Scientist: The target is a carrier domain-containing protein from Actinomycetes: MTELTLTELTDILRECAGEDEALTDYEGDVGEAELESLGYDSLALMEAASRVKREYGVELSDGGLAEIRTLHQFVTAVNEHLASAAAGRAG

The starting binder is an antibody Fv: VH: EVQLEESGPELVRPGTSVKISCKASGYSFTYLYLGWVKQRPGHGFEWIGDISLYYGYTTNNEKFRGKAILTADTSSSTAYMQLSSLTSEDSAVYFCARKSFIIIGLDYWGQGTSVTVSS VL: DIVLTQAAFSNPVTLGASASISCRSSKSLLNIFGVSLLYWYLQKPGQSPQLLIYQASNRASGAPDRFSGSGSGTDFTLRISRVEAEDVGVYYCAQSDRGLLTFGGGTKLEIK

Co-folded model of the target and the binder:
Amino acid sequence: MTELTLTELTDILRECAGEDEALTDYEGDVGEAELESLGYDSLALMEAASRVKREYGVELSDGGLAEIRTLHQFVTAVNEHLASAAAGRAG
Amino acid sequence: EVQLEESGPELVRPGTSVKISCKASGYSFTYLYLGWVKQRPGHGFEWIGDISLYYGYTTNNEKFRGKAILTADTSSSTAYMQLSSLTSEDSAVYFCARKSFIIIGLDYWGQGTSVTVSS
Amino acid sequence: DIVLTQAAFSNPVTLGASASISCRSSKSLLNIFGVSLLYWYLQKPGQSPQLLIYQASNRASGAPDRFSGSGSGTDFTLRISRVEAEDVGVYYCAQSDRGLLTFGGGTKLEIK
């Protein structure tokens, strides 16, 4: 099972939302930046979540998606879902 | 199942510091957020903050600014909380718990660490 | 700050009967998708809290099916059908708002 990486998520967001300048120019750990500060609104996040569902088979709930505020949290949510699916099969 | 093992009880003097730990196991990914919660008789539960084990990012309750510092060691899957300038108000049981981004909340809790501040 | 209000004690119930525990929030707990971020925990004597209900009405893994949650916005109820002796403890509601968690004061389940 392939984990979602921060780089893969930023690539997905770039393709979905096209807000390259804020993401590219961020100085520091971009994963700690608030998604709103990077110019990503809830529509961009919903589109990215759809891509993640297609590529990783993970469906983030509406409750979860609304409470994801940083790229680190997004990556964490997806990988938590992947780990839970693996644990259920091993079970 | 995530399992959280906290460090043992602490008996400390006022004005000193203490550092307690929470080791996560039973989960194959390093992408964990661990929260810390204080419980005192008559005061219920107070959330202190949480930390990403992998990235070190914290979310902190402002009420604990200057009191609690959260850190993590990714290689050992261990979160730490340092409490400084201890007073009797810091005597409590401190729990760590996993912050799940499936449920958006705390689902698995450690056994608690008792901290007693006495003169 | 969001304040969650619970009565300190439930209405007394006999074993096998139903119990209800209320939680009232000073502010709506609905997020932008209409999901109420309200949680129920049980702390049995001498134990760590156990998650029972998440997001107002979803039963957590490992929670018995006799526990159910209801309510939205500001008024929430935990219902326990067929109360058992092992249900004794303090029930806490909790909420999440922009990553900040707060807890109710807890309701002790009373059995006649």

Where do they meet?

Colleague: On a mostly helical, acidic surface. The heavy chain (HC) covers target residues H72 to A83, including E80, while the light chain (LC) lies against M46 and D62 to E67. Numbering is sequential along each chain, and residues without a chain label are the target's. Every structure here is a computed model, and every binding outcome a prediction rather than a measurement.

Scientist: What happens with HC S100D, LC N31L and LC F33Y?

Colleague: Computed binding goes down sharply, and the mutant has no reliable pose. HC S100 in CDR-H3 originally hydrogen-bonds to E80, so an aspartate there could be repelled, although the LC substitutions may contribute.

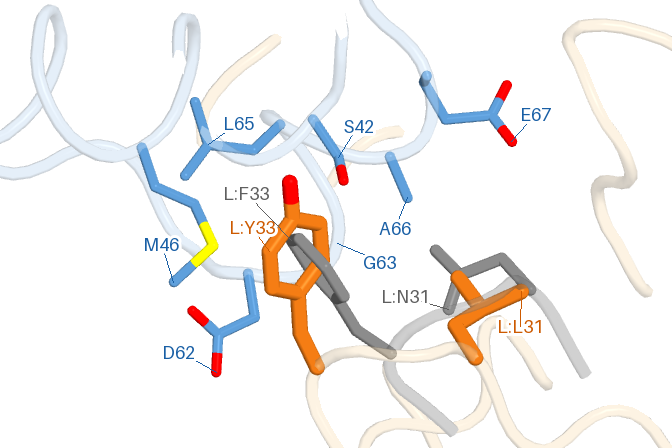
LC F33Y and LC N31L near M46, D62 and A66, with old side chains gray, new ones orange and target residues blue. Only one of the repeated predictions is pictured each time, with dashes for its possible hydrogen bonds; the text counts only contacts that most of the models share.

Scientist: And HC F101Y?

Colleague: It is predicted to be neutral. This CDR-H3 ring keeps its packing on Q73 and A77 and its backbone bond to E80. It gains a hydrogen bond to Q73 but leaves T76, perhaps an even trade.

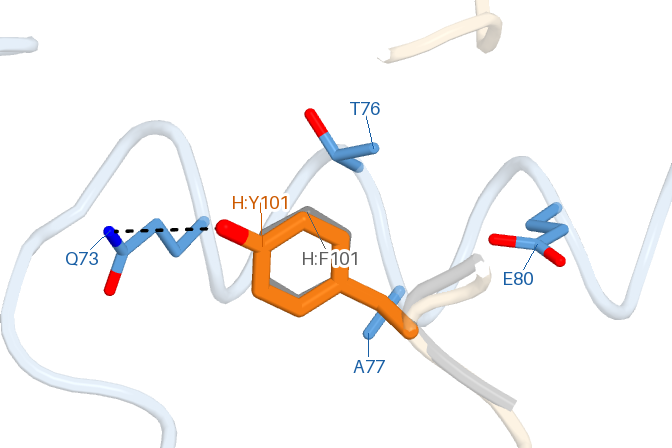
HC F101Y with Q73, T76, A77 and E80.

Scientist: What about LC L37F in CDR-L1?

Colleague: Predicted affinity is about the same. Leucine touches E67, and the larger ring also reaches G63, without evident benefit.

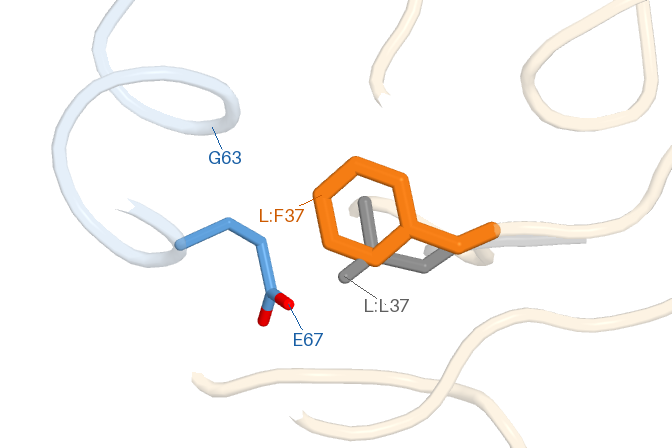
LC L37F beside G63 and E67.

Scientist: And LC N31F, in that same loop?

Colleague: Computed binding is essentially unchanged. Asparagine only grazes D62, G63, A66 and E67, and phenylalanine finds no lasting contact. The starting design remains the running best.

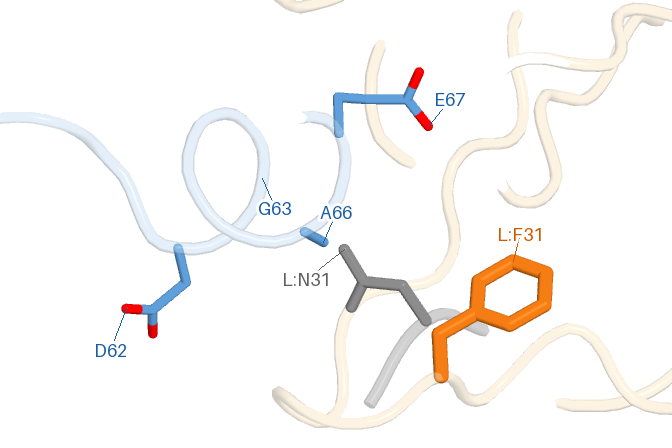
LC N31F with D62, G63, A66 and E67.

Scientist: What does HC I104A do?

Colleague: It is predicted to improve binding and becomes the running best. Alanine in CDR-H3 gives up isoleucine's contact with G64 but keeps E67, and the LC G99 backbone gains a hydrogen bond to E67. Less bulk may let that glutamate settle between the chains.

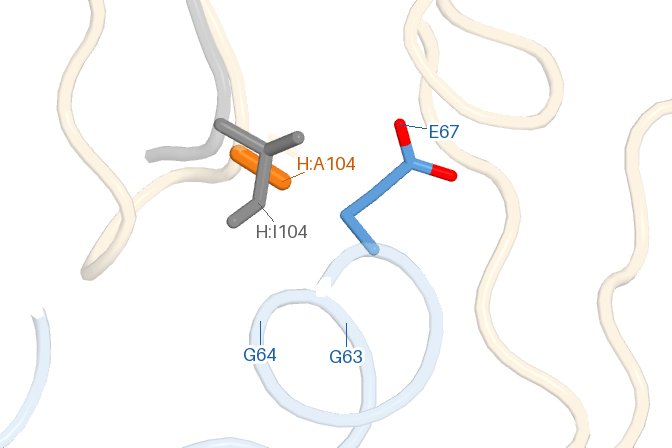
HC I104A with G63, G64 and E67.

Scientist: On that background, how do HC F101Y and LC F33Y fare?

Colleague: Predicted affinity is higher, and both carry forward. HC Y101 keeps the phenylalanine's contacts and adds E67 and I68, while LC Y33 still rests on M46, D62, L65 and A66. The broader HC packing may help, but neither substitution is isolated here.

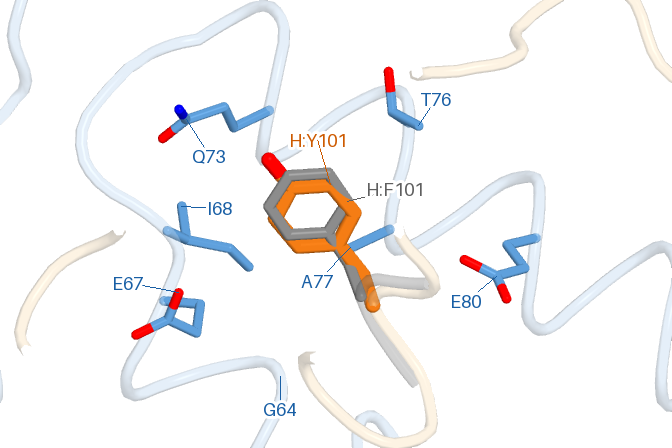
HC F101Y among E67, I68, Q73, T76, A77 and E80.

Scientist: Then HC Y101N?

Colleague: It is predicted to be neutral, so tyrosine stays. Asparagine loses most of the ring's packing, retaining A77, but adds a hydrogen bond to E80. Polar contact may compensate for lost surface.

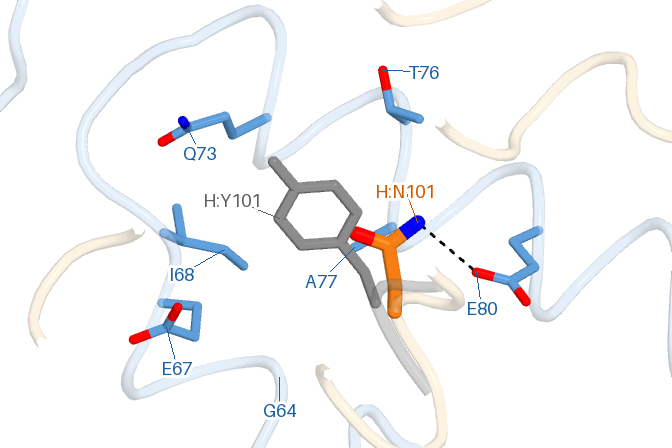
HC Y101N with E67, Q73, A77 and E80.

Scientist: What about HC F29W with HC I102R?

Colleague: The pair is predicted to be strongly deleterious. In CDR-H1, tryptophan loses phenylalanine's contact with A83. In CDR-H3, arginine replaces isoleucine's packing on E80 with a backbone bond and forms no salt bridge. Either packing loss could matter.

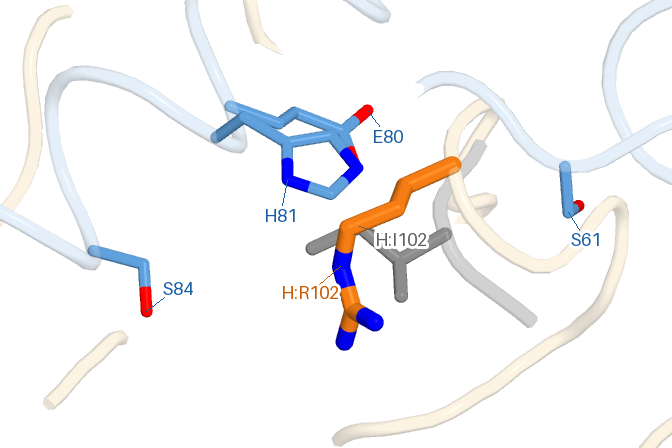
HC I102R near S61, E80, H81 and S84.

Scientist: And LC S96D in CDR-L3?

Colleague: Predicted affinity is much lower. Serine hydrogen-bonds to E67, whereas aspartate puts a negative charge beside it. Repulsion probably outweighs the hydrogen bonds gained elsewhere.

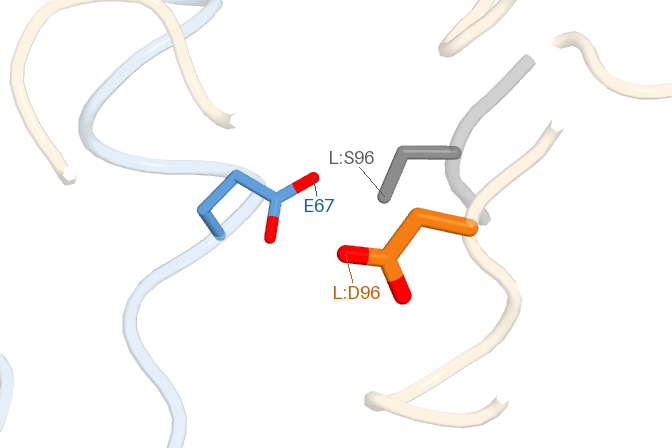
LC S96D beside E67.

Scientist: How about HC Y57F, HC S100M and LC R98N?

Colleague: Computed binding goes down steeply, with no dependable pose. The mutant removes the hydroxyls bonding to D29 and E80, and the arginine's salt bridge to E36. Their individual costs cannot be separated.

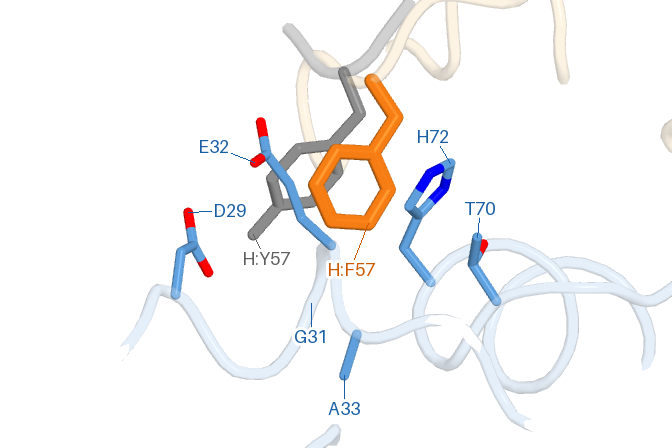
HC Y57F laid onto the earlier design's pose, with D29, G31, E32 and H72.

Scientist: What of HC Y55E, LC I32V and LC Y33F?

Colleague: Together they are predicted to be beneficial and join the running best. In CDR-H2, glutamate gives up tyrosine's contact with L6 but hydrogen-bonds to H72, a plausible partner for a carboxylate. The restored LC F33 trades D62 for S42, which LC V32, like isoleucine, only brushes. Credit belongs to the set.

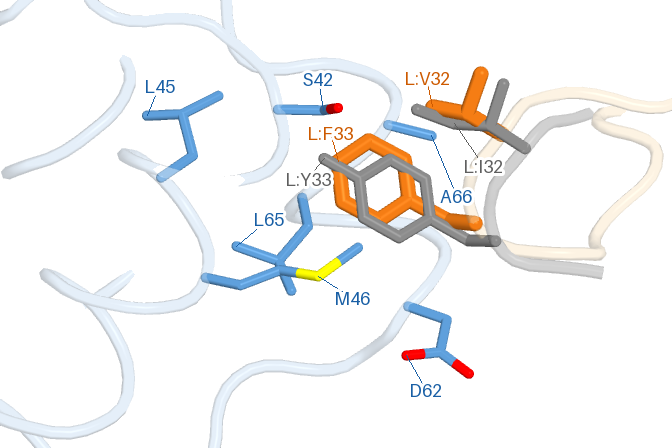
LC Y33F and LC I32V with S42, M46, D62, L65 and A66.

Scientist: And HC Y57R, HC S100M and LC R98N?

Colleague: This mutant is predicted to impair binding severely, and its placement is uncertain. Beforehand, HC Y57 lies against D29, G31, E32 and H72, LC R98 contacts R69, and HC S100 just skims E80. HC S100M and LC R98N recur from an earlier loss, making them suspects, but both mutants also replace the tyrosine.

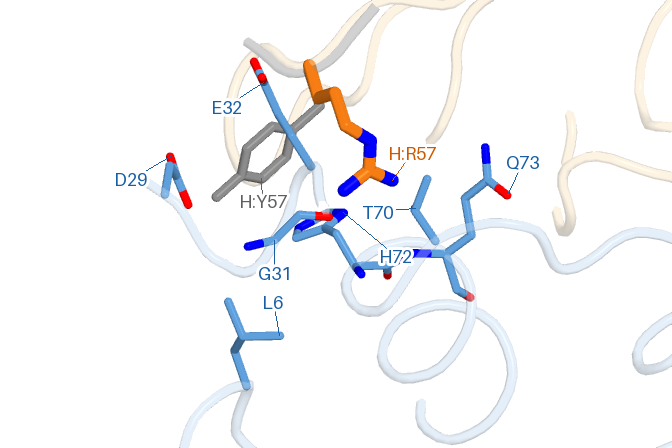
HC Y57R laid onto the earlier design's pose, near D29, G31, E32 and H72.

Scientist: What happens with HC Y31R and HC K99F?

Colleague: Predicted affinity is far lower, and no clear pose emerges. In the running best, HC Y31 packs along H72, V75, T76 and N79, and HC K99 forms a salt bridge with E67. Arginine may fit that helix poorly, and phenylalanine cannot pair with a charge.

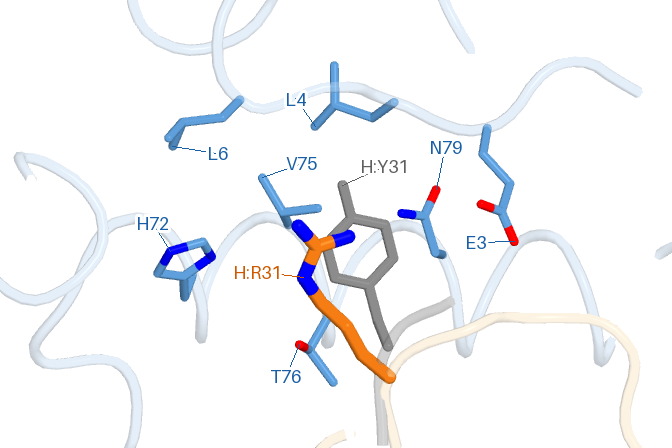
HC Y31R with E3, H72, V75, T76 and N79.

Scientist: And HC S28D in CDR-H1?

Colleague: Computed binding goes up, making this the running best. Neither side chain contacts the target steadily, so direct contacts don't explain it. The loop may resettle: HC Y31 takes over from HC T30 in bonding to E3, and both HC Y31 and HC L32 gain packing on E80.

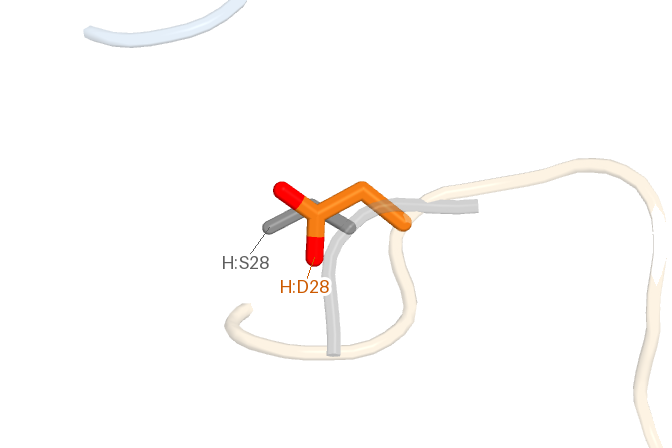
HC S28D with the old binder laid onto the new pose and no target residue close enough to draw.

Scientist: How do HC L32Y and HC I102S fare?

Colleague: They are predicted to be highly deleterious. Both new side chains hydrogen-bond to E80, and tyrosine keeps leucine's packing there. Serine touches A77 but loses isoleucine's packing on E80 and H81 and its backbone bonds to S61 and E80, which may be worth more.

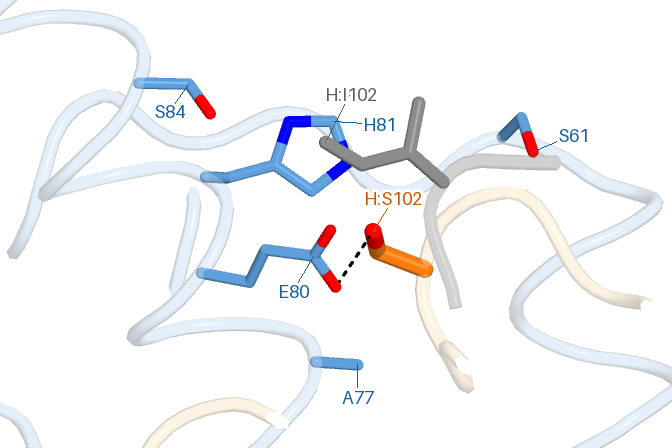
HC I102S among S61, A77, E80 and H81.

Scientist: What about HC Y101F, LC L37H and LC G99L?

Colleague: Computed binding drops a long way. Phenylalanine loses the hydrogen bond to Q73, histidine loses leucine's contacts with G63 and A66, and LC L99 lacks glycine's backbone bond to E67. Since HC position 101 tolerates earlier single substitutions, the LC changes seem likelier causes.

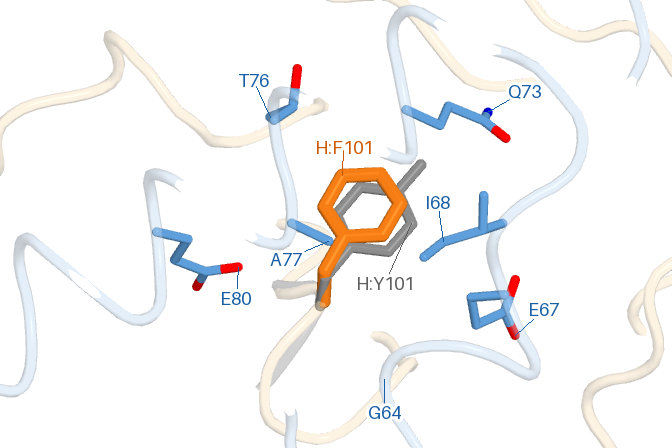
HC Y101F with E67, Q73, T76, A77 and E80.

Scientist: And HC E55T with LC D97H?

Colleague: Predicted affinity is much lower. Threonine hydrogen-bonds to E32 instead of H72, while LC position 97 has no stable contact either way. The binder shifts, and HC Y31 loses its hold on E3 and E80. Either substitution could drive that movement.

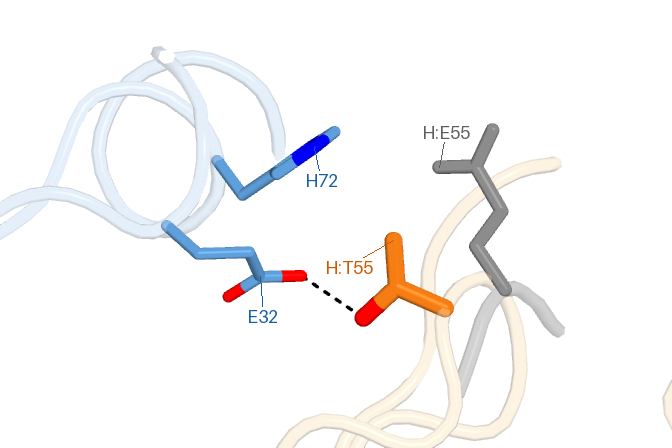
HC E55T beside E32 and H72.

Scientist: What do HC L32Q, HC S52T and HC Y57M do?

Colleague: They are predicted to impair binding greatly. Glutamine swaps packing on E80 for a hydrogen bond, and threonine, like serine, hardly reaches H72. Methionine keeps E32 and H72 but loses tyrosine's contacts with D29 and G31. Reduced packing and the missing bond to D29 plausibly contribute.

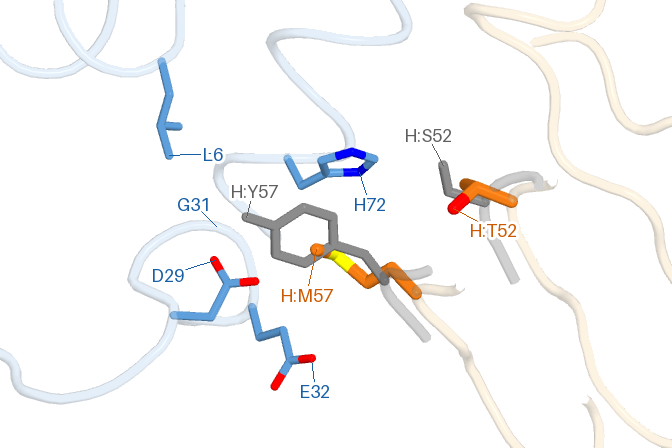
HC Y57M and HC S52T with D29, G31, E32 and H72.

Scientist: Which design is best overall?

Colleague: The one carrying HC S28D, HC Y55E, HC F101Y, HC I104A and LC I32V, whose predicted affinity is far higher than the starting design's: VH: EVQLEESGPELVRPGTSVKISCKASGYDFTYLYLGWVKQRPGHGFEWIGDISLYEGYTTNNEKFRGKAILTADTSSSTAYMQLSSLTSEDSAVYFCARKSYIIAGLDYWGQGTSVTVSS VL: DIVLTQAAFSNPVTLGASASISCRSSKSLLNVFGVSLLYWYLQKPGQSPQLLIYQASNRASGAPDRFSGSGSGTDFTLRISRVEAEDVGVYYCAQSDRGLLTFGGGTKLEIK

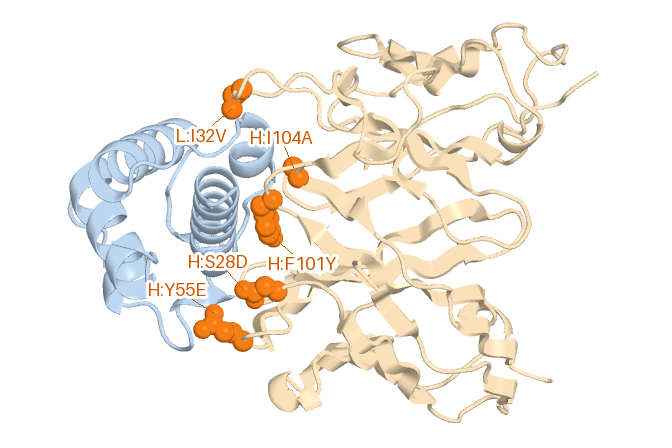
The final complex, with the target pale blue, the binder pale orange and side chains that differ from the start as orange spheres.

Scientist: So what does this target want from a binder?

Colleague: The predictions favor polar partners for E67 and E80, surrounded by close packing. E67 takes a positive charge from HC K99 and hydrogen bonds from LC S96 and the LC G99 backbone, with a small HC A104 alongside. E80 takes the HC S100 hydroxyl, CDR-H3 backbone bonds and aliphatic packing from HC L32 and HC I102.

Further out, they favor tyrosines at HC 31 and HC 57 that both pack and hydrogen-bond, a partner for H72 such as HC E55, and an aromatic ring at LC 33 against M46 and L65. HC position 101 is more tolerant, and aspartate at HC 28 appears to help indirectly.

The clearest thing to avoid is an acid beside E67. Replacing HC S100, or trading packing around E80 for polar contacts, also looks unfavorable, though that evidence comes from combined substitutions.